The site to be covered on this small heat shock protein, a molecular chaperone from Saccharibacillus, is a helical stretch rich in phenylalanine, with charged side chains along its border. Such a surface offers few directional bonds, so a binder faces the problem of settling into one position on a greasy patch.

Target sequence: MFQQGPFGRHAEEIFDQMAKAFGGTFGEDFADKFRERALSFRTDIYEQDGRYYLEAELPGFDKEDIDIDYTASYLTIRAVRRDGKPQDDTRRIILSERRYGEFVRRFYLEDADREGIRALLKDGVLKLDIPKKDSPGSKRILIESEE

Starting minibinder, 76 residues: SKSPEELAKEAEKIMEETEKAAEKEEEEEEAKEMVYAMVDMGRWFLRKLMKMPNVKGMLKELIRILKQLRDLAQAN

Predicted starting complex, target first:
């Protein structure tokens, strides 16, 4: 599907196993979820000096369209692209490839300090600076003593 | 036997190992994206399963499939 060689064949076999094992429970939603993930926003994550850094490509999104949550060691980024079609749309669509609706990525990040996460959206890139709980910054008592 | 929570942690560890293996390989971006997409689907299934009762069998099956994906990413 994505590659023609042995890697692609093996990956397709694994995908088929997932579909067989869970298709009865989740049905057609499984195939749609896979397509949604394959076309979802691209993201880089790296770890340096006791912090995680994430950069997600979200061109055309406003801050109000993005929700970020960290729960149970999962970082979840939700972005919503609204269909901006006018009520009296007289356009004849020649090509429509843009995806609309909710785009969700989930990342497993151990020991992140939710309270220290900082987010910046600039030039269509969401940047997160995520300290780990054992980093010196996440142990600063001055903030906790006022709570 | 392992609890659902222990199985979930095992699945999470396997998915992390798979992502690290994919990151280390000097393969085409499309191949890396395929592995990441399948790991993300694994995480989606895990989240759904942890909201359901009587999921040990399904969690074990998810782990079995995730181990195959990890092995593929490590062999590539």
């Amino acid at each position: 599907m994505f590659q023609q060689g042995p890697f692609g064949r093996h990956a397709e076999e694994i995908f088929d196993q997932m579909a067989k094992a869970f298709g009865g429970t989740f049905g057609e939603d499984f195939a749609d979820k896979f397509r949604e993930r394959a076309l979802s926003f691209r993201t880089d994550i790296y770890e340096q000096d006791g912090r995680y850094y994430l950069e997600a490509e979200l061109p055309g999104f406003d801050k109000e369209d993005i929700d970020i949550d960290y729960t149970a060691s999962y970082l979840t980024i939700r972005a919503v692209r609204r269909d901006g079609k006018p009520q009296d749309d007289t356009r004849r669509i020649i090509l429509s490839e843009r995806r609309y609706g909710e785009f969700v990525r989930r990342f497993y990040l151990e020991d992140a300090d939710r309270e220290g996460i900082r987010a910046l959206l600039k030039d269509g890139v969401l940047k997160l600076d995520i300290p780990k709980k054992d980093s010196p910054g996440s142990k600063r008592i001055l903030i906790e003593s006022e709570e | 036997s392992k609890s659902p929570e222990e199985l979930a942690k095992e699945a999470e560890k396997i998915m992390e190992e798979t992502e690290k293996a994919a990151e280390k390989e000097e393969e085409e971006e499309e191949a890396k994206e395929m592995v990441y997409a399948m790991v993300d689907m694994g995480r989606w299934f895990l989240r759904k399963l942890m909201k359901m009762p009587n999921v040990k069998g399904m969690l074990k099956e998810l782990i079995r499939i995730l181990k195959q994906l990890r092995d593929l990413a490590q062999a590539n």

All structures and binding outcomes here are computed predictions, and none has been measured. At the start, binder helices 2 and 3 lie along the target's hydrophobic face, from Phe7 to Phe34. Each variant is made from, and compared with, the best design so far, called the working design. Residues belong to the binder unless identified as the target's.

## Variant 1: L49F/R64G

The verdict on L49F/R64G is essentially unchanged predicted binding. In helix 2, Leu49 only grazes target Phe22, whereas Phe49 rests on target Phe26. In helix 3, glycine gives up the hydrogen bond from Arg64 to target Gln17. The binder shifts and Lys48 leaves target Phe26, so gains and losses may cancel. Neither substitution is kept.

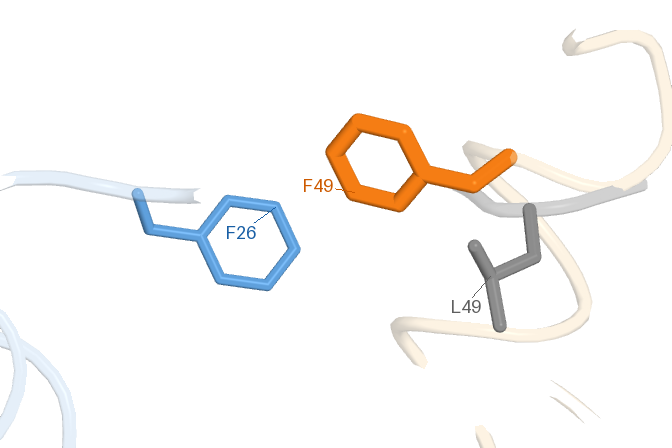
L49F beside target Phe26, with the old side chain in gray, the new in orange and the target in blue. These views use one predicted model apiece and draw its polar contacts as dashes; the text counts only contacts that most of the models share.

## Variant 2: A37Q

Predicted binding by the A37Q variant resembles that of the working design. Ala37 in helix 2 lies against target Arg37, while the longer glutamine reaches target Arg105. Exchanging one border contact for another seems to bring little, and alanine stays.

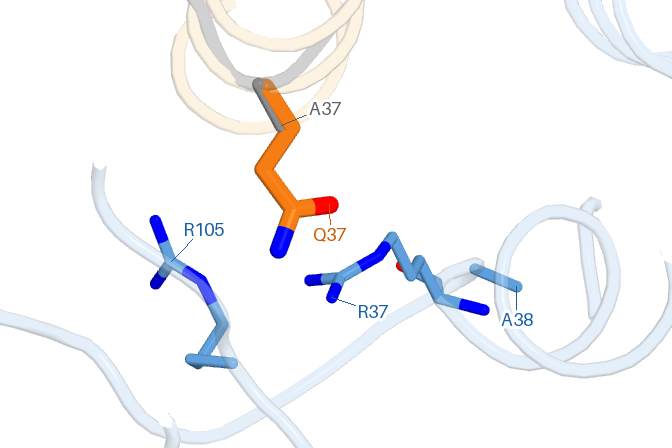
A37Q with target Arg37, Ala38 and Arg105.

## Variant 3: A31M/Y36Q

By the model's reckoning, A31M/Y36Q binds about as well as the working design. Both positions are in helix 2. Methionine meets target Phe7 as alanine did, and position 36 has no lasting partner as either tyrosine or glutamine. The pair is not carried forward.

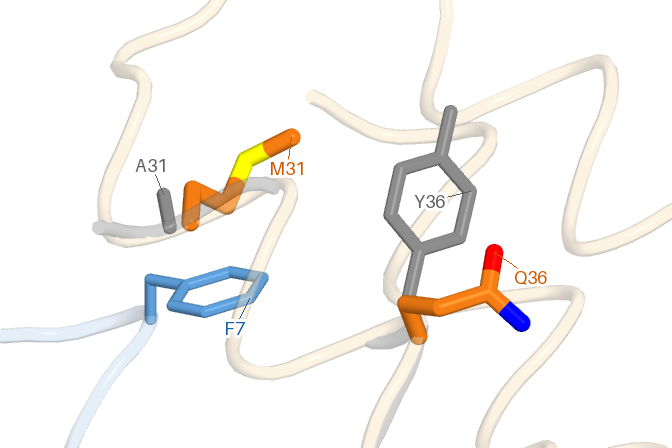
A31M and Y36Q with target Phe7.

## Variant 4: E30I/L69Q

E30I/L69Q goes down as a predicted regression from the working design. The model cannot place this binder reliably, so only the old contacts are informative. Glu30 in helix 2 has no stable partner, but Leu69 in helix 3 covers target Ile14. A polar amide on that hydrocarbon is the likelier fault, though it is not tested alone. Both substitutions are dropped.

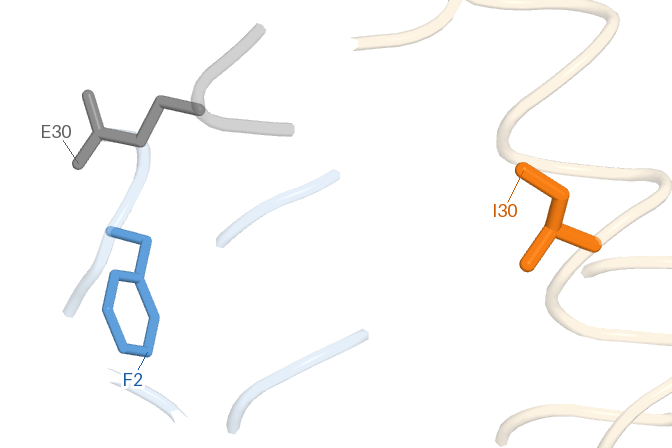
E30I overlaid on the earlier design's pose, with target Phe2.

## Variant 5: E33I

For E33I, the computed verdict is little change in binding. Glu33 in helix 2 brushes target Arg37, and isoleucine only skims target Ala38 and Arg42. The binder moves, bringing Ala37 onto target Ala38 and Met38 onto target Ala11, without evident benefit. Glutamate stays.

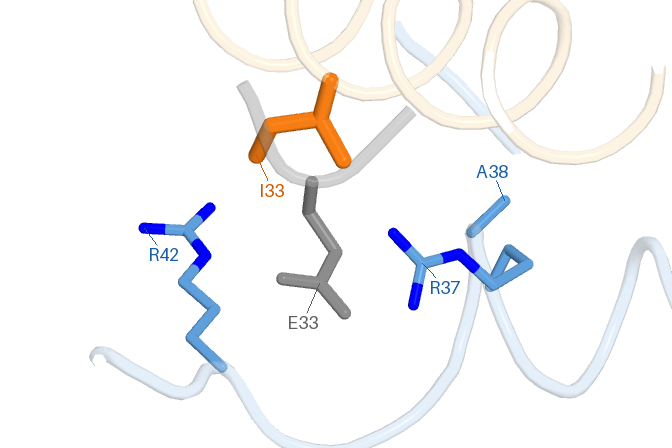
E33I with target Arg37, Ala38 and Arg42.

## Variant 6: L46M/L72F

Modelled binding by L46M/L72F trails that of the working design, and no dependable binding geometry emerges. Leu46 in helix 2 makes no sustained target contact, whereas Leu72 in helix 3 nestles among target Phe7, His10, Ala11 and Ile14. A rigid ring may be too large for that niche, although methionine could also disturb the binder's own packing. Both leucines remain.

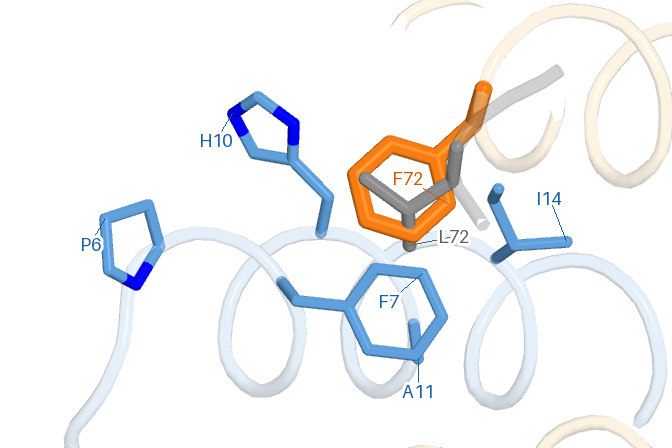
L72F among target Pro6, Phe7, His10, Ala11 and Ile14.

## Variant 7: E30F

The model rates E30F about as good a binder as the working design. Where Glu30 has no regular partner, the ring makes glancing contact with target Arg42 and Arg99 as the binder shifts. It probably buries too little surface to matter, and is not kept.

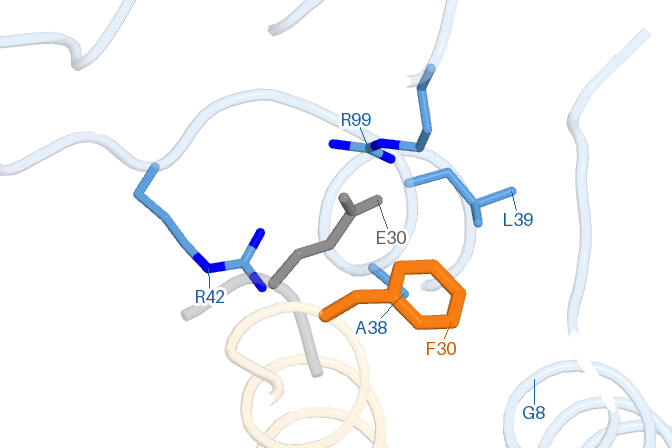
E30F with target Gly8, Ala38, Leu39, Arg42 and Arg99.

## Variant 8: F45I

F45I registers as a large predicted improvement on the working design. Phe45 in helix 2 sits against target Met18, Phe22, Phe26 and Phe30. Isoleucine keeps these partners except Phe30, and neighbouring Trp44 gains contact with target Asp29. The contacts alone do not explain so large an effect. Plausibly, a compact aliphatic side chain fits among the target's rings more easily than another ring does. This becomes the working design.

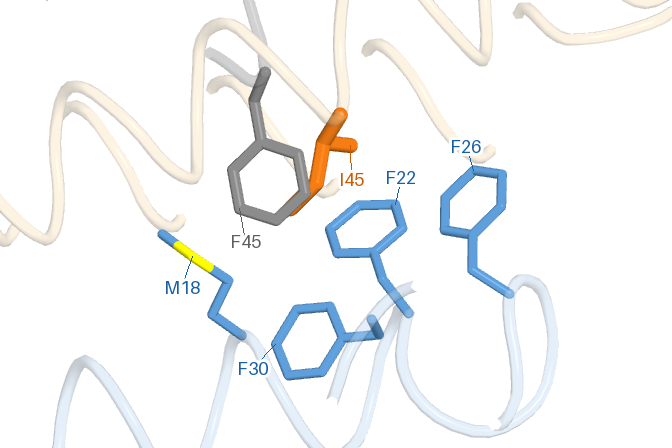
F45I among target Met18, Phe22, Phe26 and Phe30.

## Variant 9: L62K/Q68L

The verdict on L62K/Q68L is sharply reduced predicted binding, with no trustworthy placement on the target. In helix 3 of the working design, Leu62 touches target Phe22, while Gln68 lies on target Ile14 and hydrogen-bonds to target Gln17. Burying a lysine charge against an aromatic patch is probably costly, and leucine cannot make the hydrogen bond. The effects cannot be separated, and the pair is discarded.

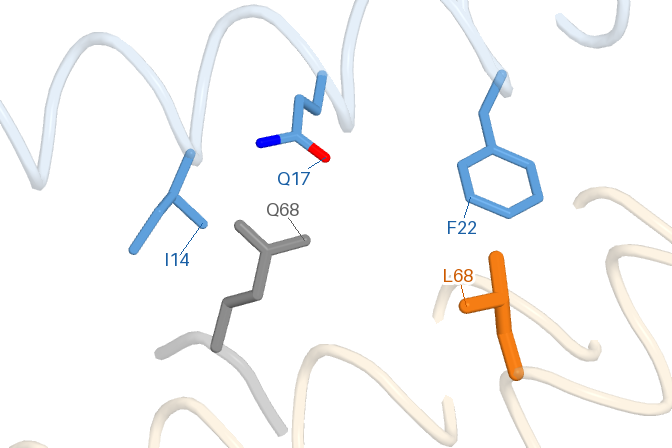
Q68L overlaid on the earlier design's pose, with target Ile14, Gln17 and Phe22.

## Variant 10: E30D

Computed binding by E30D is close to that of the working design. The shorter aspartate forms a salt bridge to target Arg42 that glutamate lacks. Ion pairs at an interface's edge often barely repay the cost of shedding water, which may be the case here. Glu30 stays.

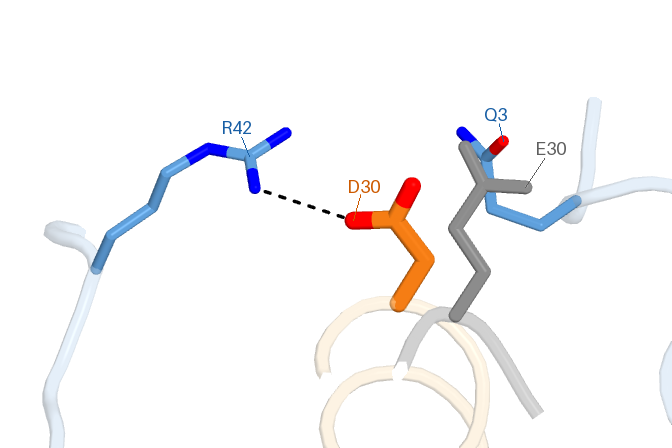
E30D with target Gln3 and Arg42.

## Variant 11: E16F

By the model's reckoning, E16F roughly matches the working design. Glu16 is in helix 1, outside the main binding face, and just reaches target Tyr74. Phenylalanine finds no consistent partner there and is not retained.

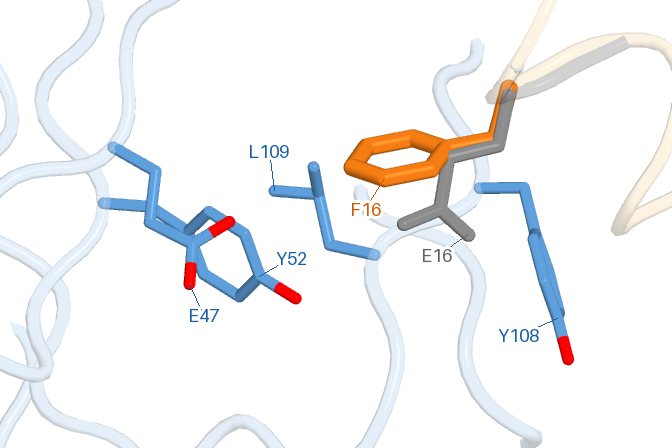
E16F with target Glu47, Tyr52, Tyr108 and Leu109.

## Variant 12: E25R/E33Q

E25R/E33Q counts as a predicted improvement on the working design. In the loop before helix 2, Glu25 is unengaged, but Arg25 lies against target Phe7, and Glu27 joins it. Glu33, which by now forms salt bridges to target Arg37 and Arg105, becomes a glutamine that only grazes target Ala38 and Arg105.

Elsewhere, Met34 gains target Phe15, while Ala37 leaves target Arg37 and Asn76 leaves target Phe7. Wrapping the loop around that ring may outweigh the lost ion pairs, but neither substitution can be credited alone. Both are carried forward.

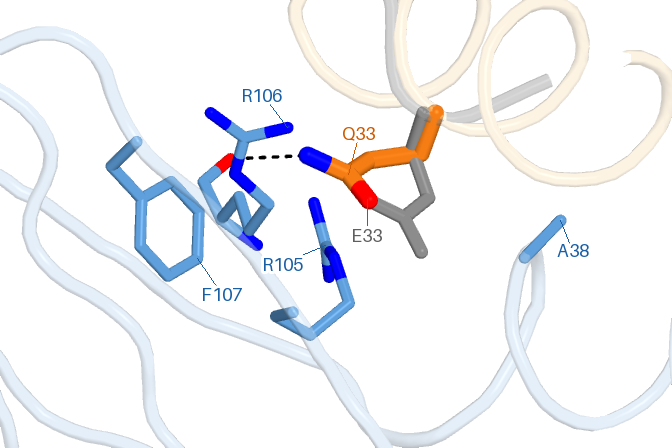
E33Q with target Ala38, Arg105, Arg106 and Phe107.

## Variant 13: A31Y

For A31Y, the modelled verdict is reduced binding. Tyrosine touches target Phe7 just as alanine does, but Met34 trades target Phe15 for Phe2, and Ile45 loses target Met18 and Phe26. Although Ala37 regains target Arg37, the ring appears to lever helix 2 off the hydrophobic face. Flexible methionine was tolerated here earlier, so rigid bulk may be the trouble. Ala31 stays.

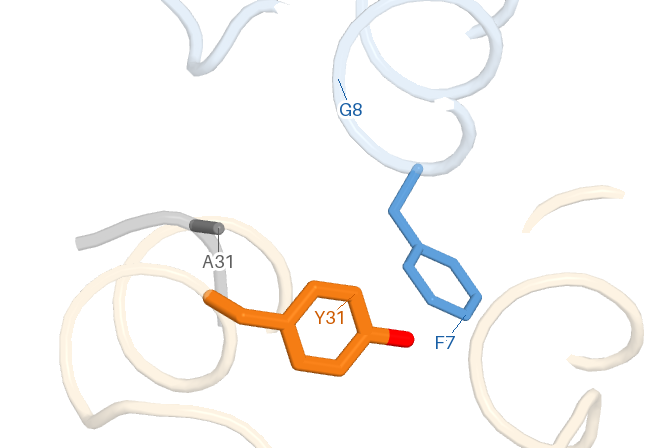
A31Y with target Phe7 and Gly8.

## Variant 14: E27N

Predicted binding by E27N falls behind that of the working design. Glu27 in the loop leans on target Phe7, and asparagine loses that contact. With one methylene fewer, it probably cannot reach the ring, a reminder that charged residues can also pack through their carbon atoms. Glutamate is retained.

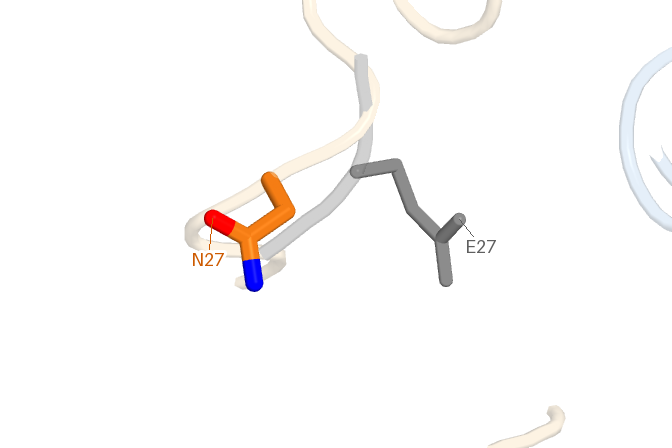
E27N, with no target residue near enough to be drawn.

## Variant 15: Q33L/M58N

The model puts Q33L/M58N about level with the working design. Leu33 settles on target Ala38 and Ser40, where glutamine made only slight contact. In helix 3, Met58 touches target Thr25, while Asn58 meets target Phe22. Glu28 also gains a salt bridge to target Arg106. The substitutions may be individually neutral or may offset each other, and neither is kept.

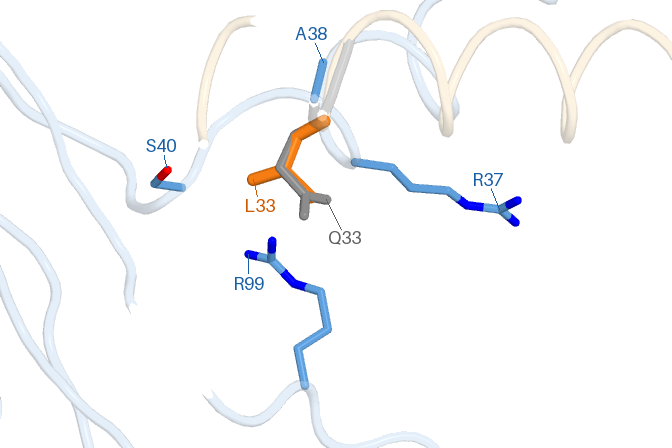
Q33L with target Arg37, Ala38, Ser40 and Arg99.

## Variant 16: M38T/R64A

M38T/R64A goes down as a computed improvement on the working design. Met38 in helix 2 spans target Ala11, Ile14 and Phe15, whereas the smaller threonine sits on target Phe15 and Met18. Ala64 cannot keep arginine's hydrogen bond to target Gln17, and Gln68 loses its own bond to that residue.

Meanwhile Met41 gains target Ala19, Leu62 gains target Met18, and Met58 replaces Glu61 on target Phe22. Smaller side chains may let the helices seat more closely. Removing Arg64 brought no gain alongside L49F, which hints at a role for threonine without isolating it. Both substitutions enter the working design.

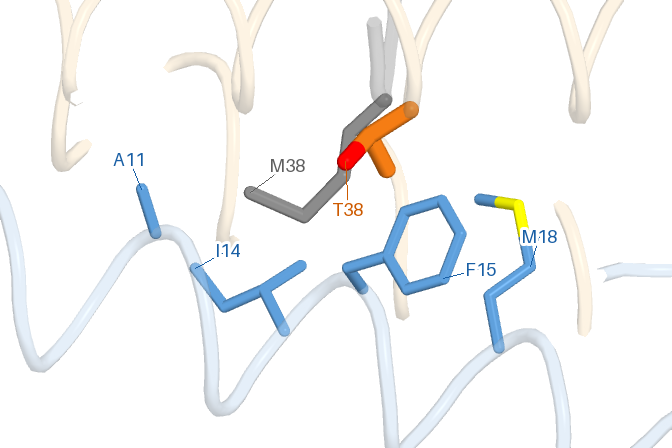
M38T with target Ala11, Ile14, Phe15 and Met18.

## Variant 17: M41I/G42R

The verdict on M41I/G42R is much weaker predicted binding, and the model finds no convincing arrangement for the complex. Met41, central to helix 2, threads among target Phe15, Met18, Ala19, Phe30, Ala31 and Phe34, while Gly42 lies just within reach of target Met18. Branched isoleucine may fail to follow methionine's path, and arginine adds bulk and charge where there is probably little room. Either could be responsible, and both are dropped.

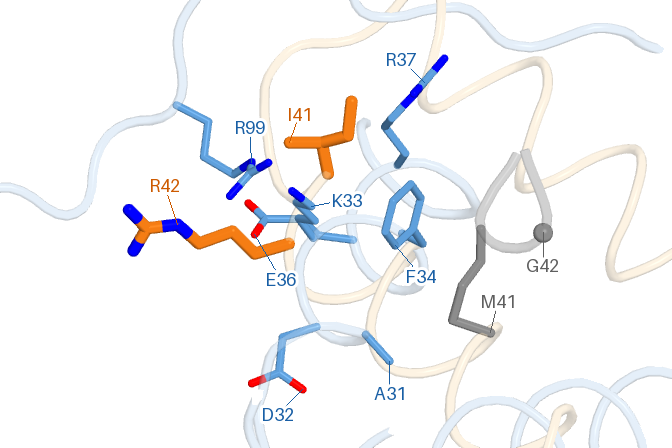
M41I and G42R overlaid on the earlier design's pose, with target residues including Ala31, Lys33, Phe34 and Arg37.

## Variant 18: D40N/W44F

Expected binding by D40N/W44F resembles that of the working design. In helix 2, Asn40 still touches target Phe34 but lacks aspartate's salt bridge to target Arg37. Phe44 keeps target Phe30 and Phe34 while giving up tryptophan's reach to target Phe26 and Lys33. New contacts, from Gln33 to target Ala38 and Glu61 to target Phe22, may compensate. The working design stands.

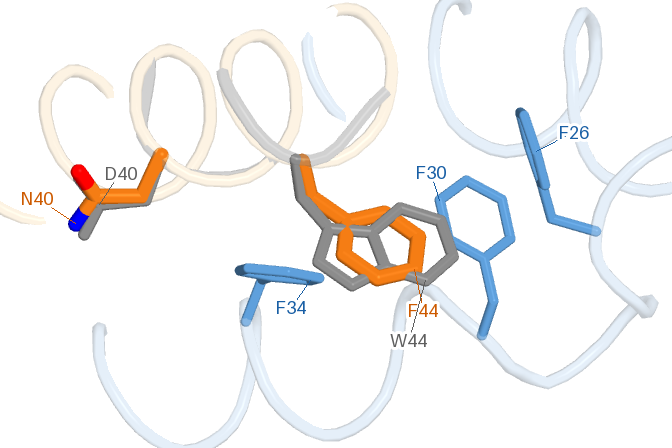
D40N and W44F with target Phe26, Phe30 and Phe34.

## What the target asks of a binder

The best design overall carries E25R/E33Q/M38T/F45I/R64A. It is predicted to bind far better than the start, with a confidently modelled interface.

Final sequence: SKSPEELAKEAEKIMEETEKAAEKREEEEEAKQMVYATVDMGRWILRKLMKMPNVKGMLKELIAILKQLRDLAQAN

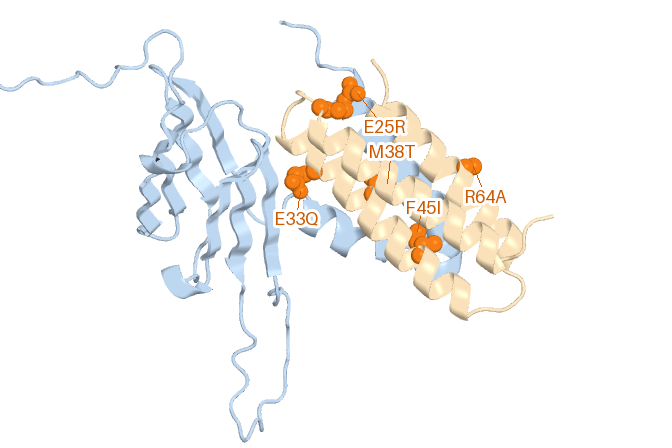
The whole final complex, with the target in pale blue, the binder in pale orange and side chains that differ from the start as orange spheres.

The predictions favor a closely fitted, largely hydrophobic core. On helix 2, that means compact Thr38 against target Phe15 and Met18, flexible Met41 at the centre, and an aromatic residue at 44 beside target Phe30 and Phe34. The clearest single preference is for isoleucine over phenylalanine at 45. On helix 3, aliphatic Leu62, Ile65, Leu66, Leu69 and Leu72 cover the target from Phe22 back to Phe7. Around target Phe7, the favored arrangement has long side chains at loop positions 25 and 27, together with Ala31 and Val35.

The predictions disfavor a bulky ring at 31 and shortening Glu27 to asparagine. Paired substitutions also caution, less directly, against charge at 42 or 62, branching at 41, polarity at 69 and a ring at 72. Extra hydrophobic groups or salt bridges around the rim make little computed difference, and the hydrogen bonds to target Gln17 appear dispensable. What the model seems to reward is side chains sized to fit between the target's phenylalanines.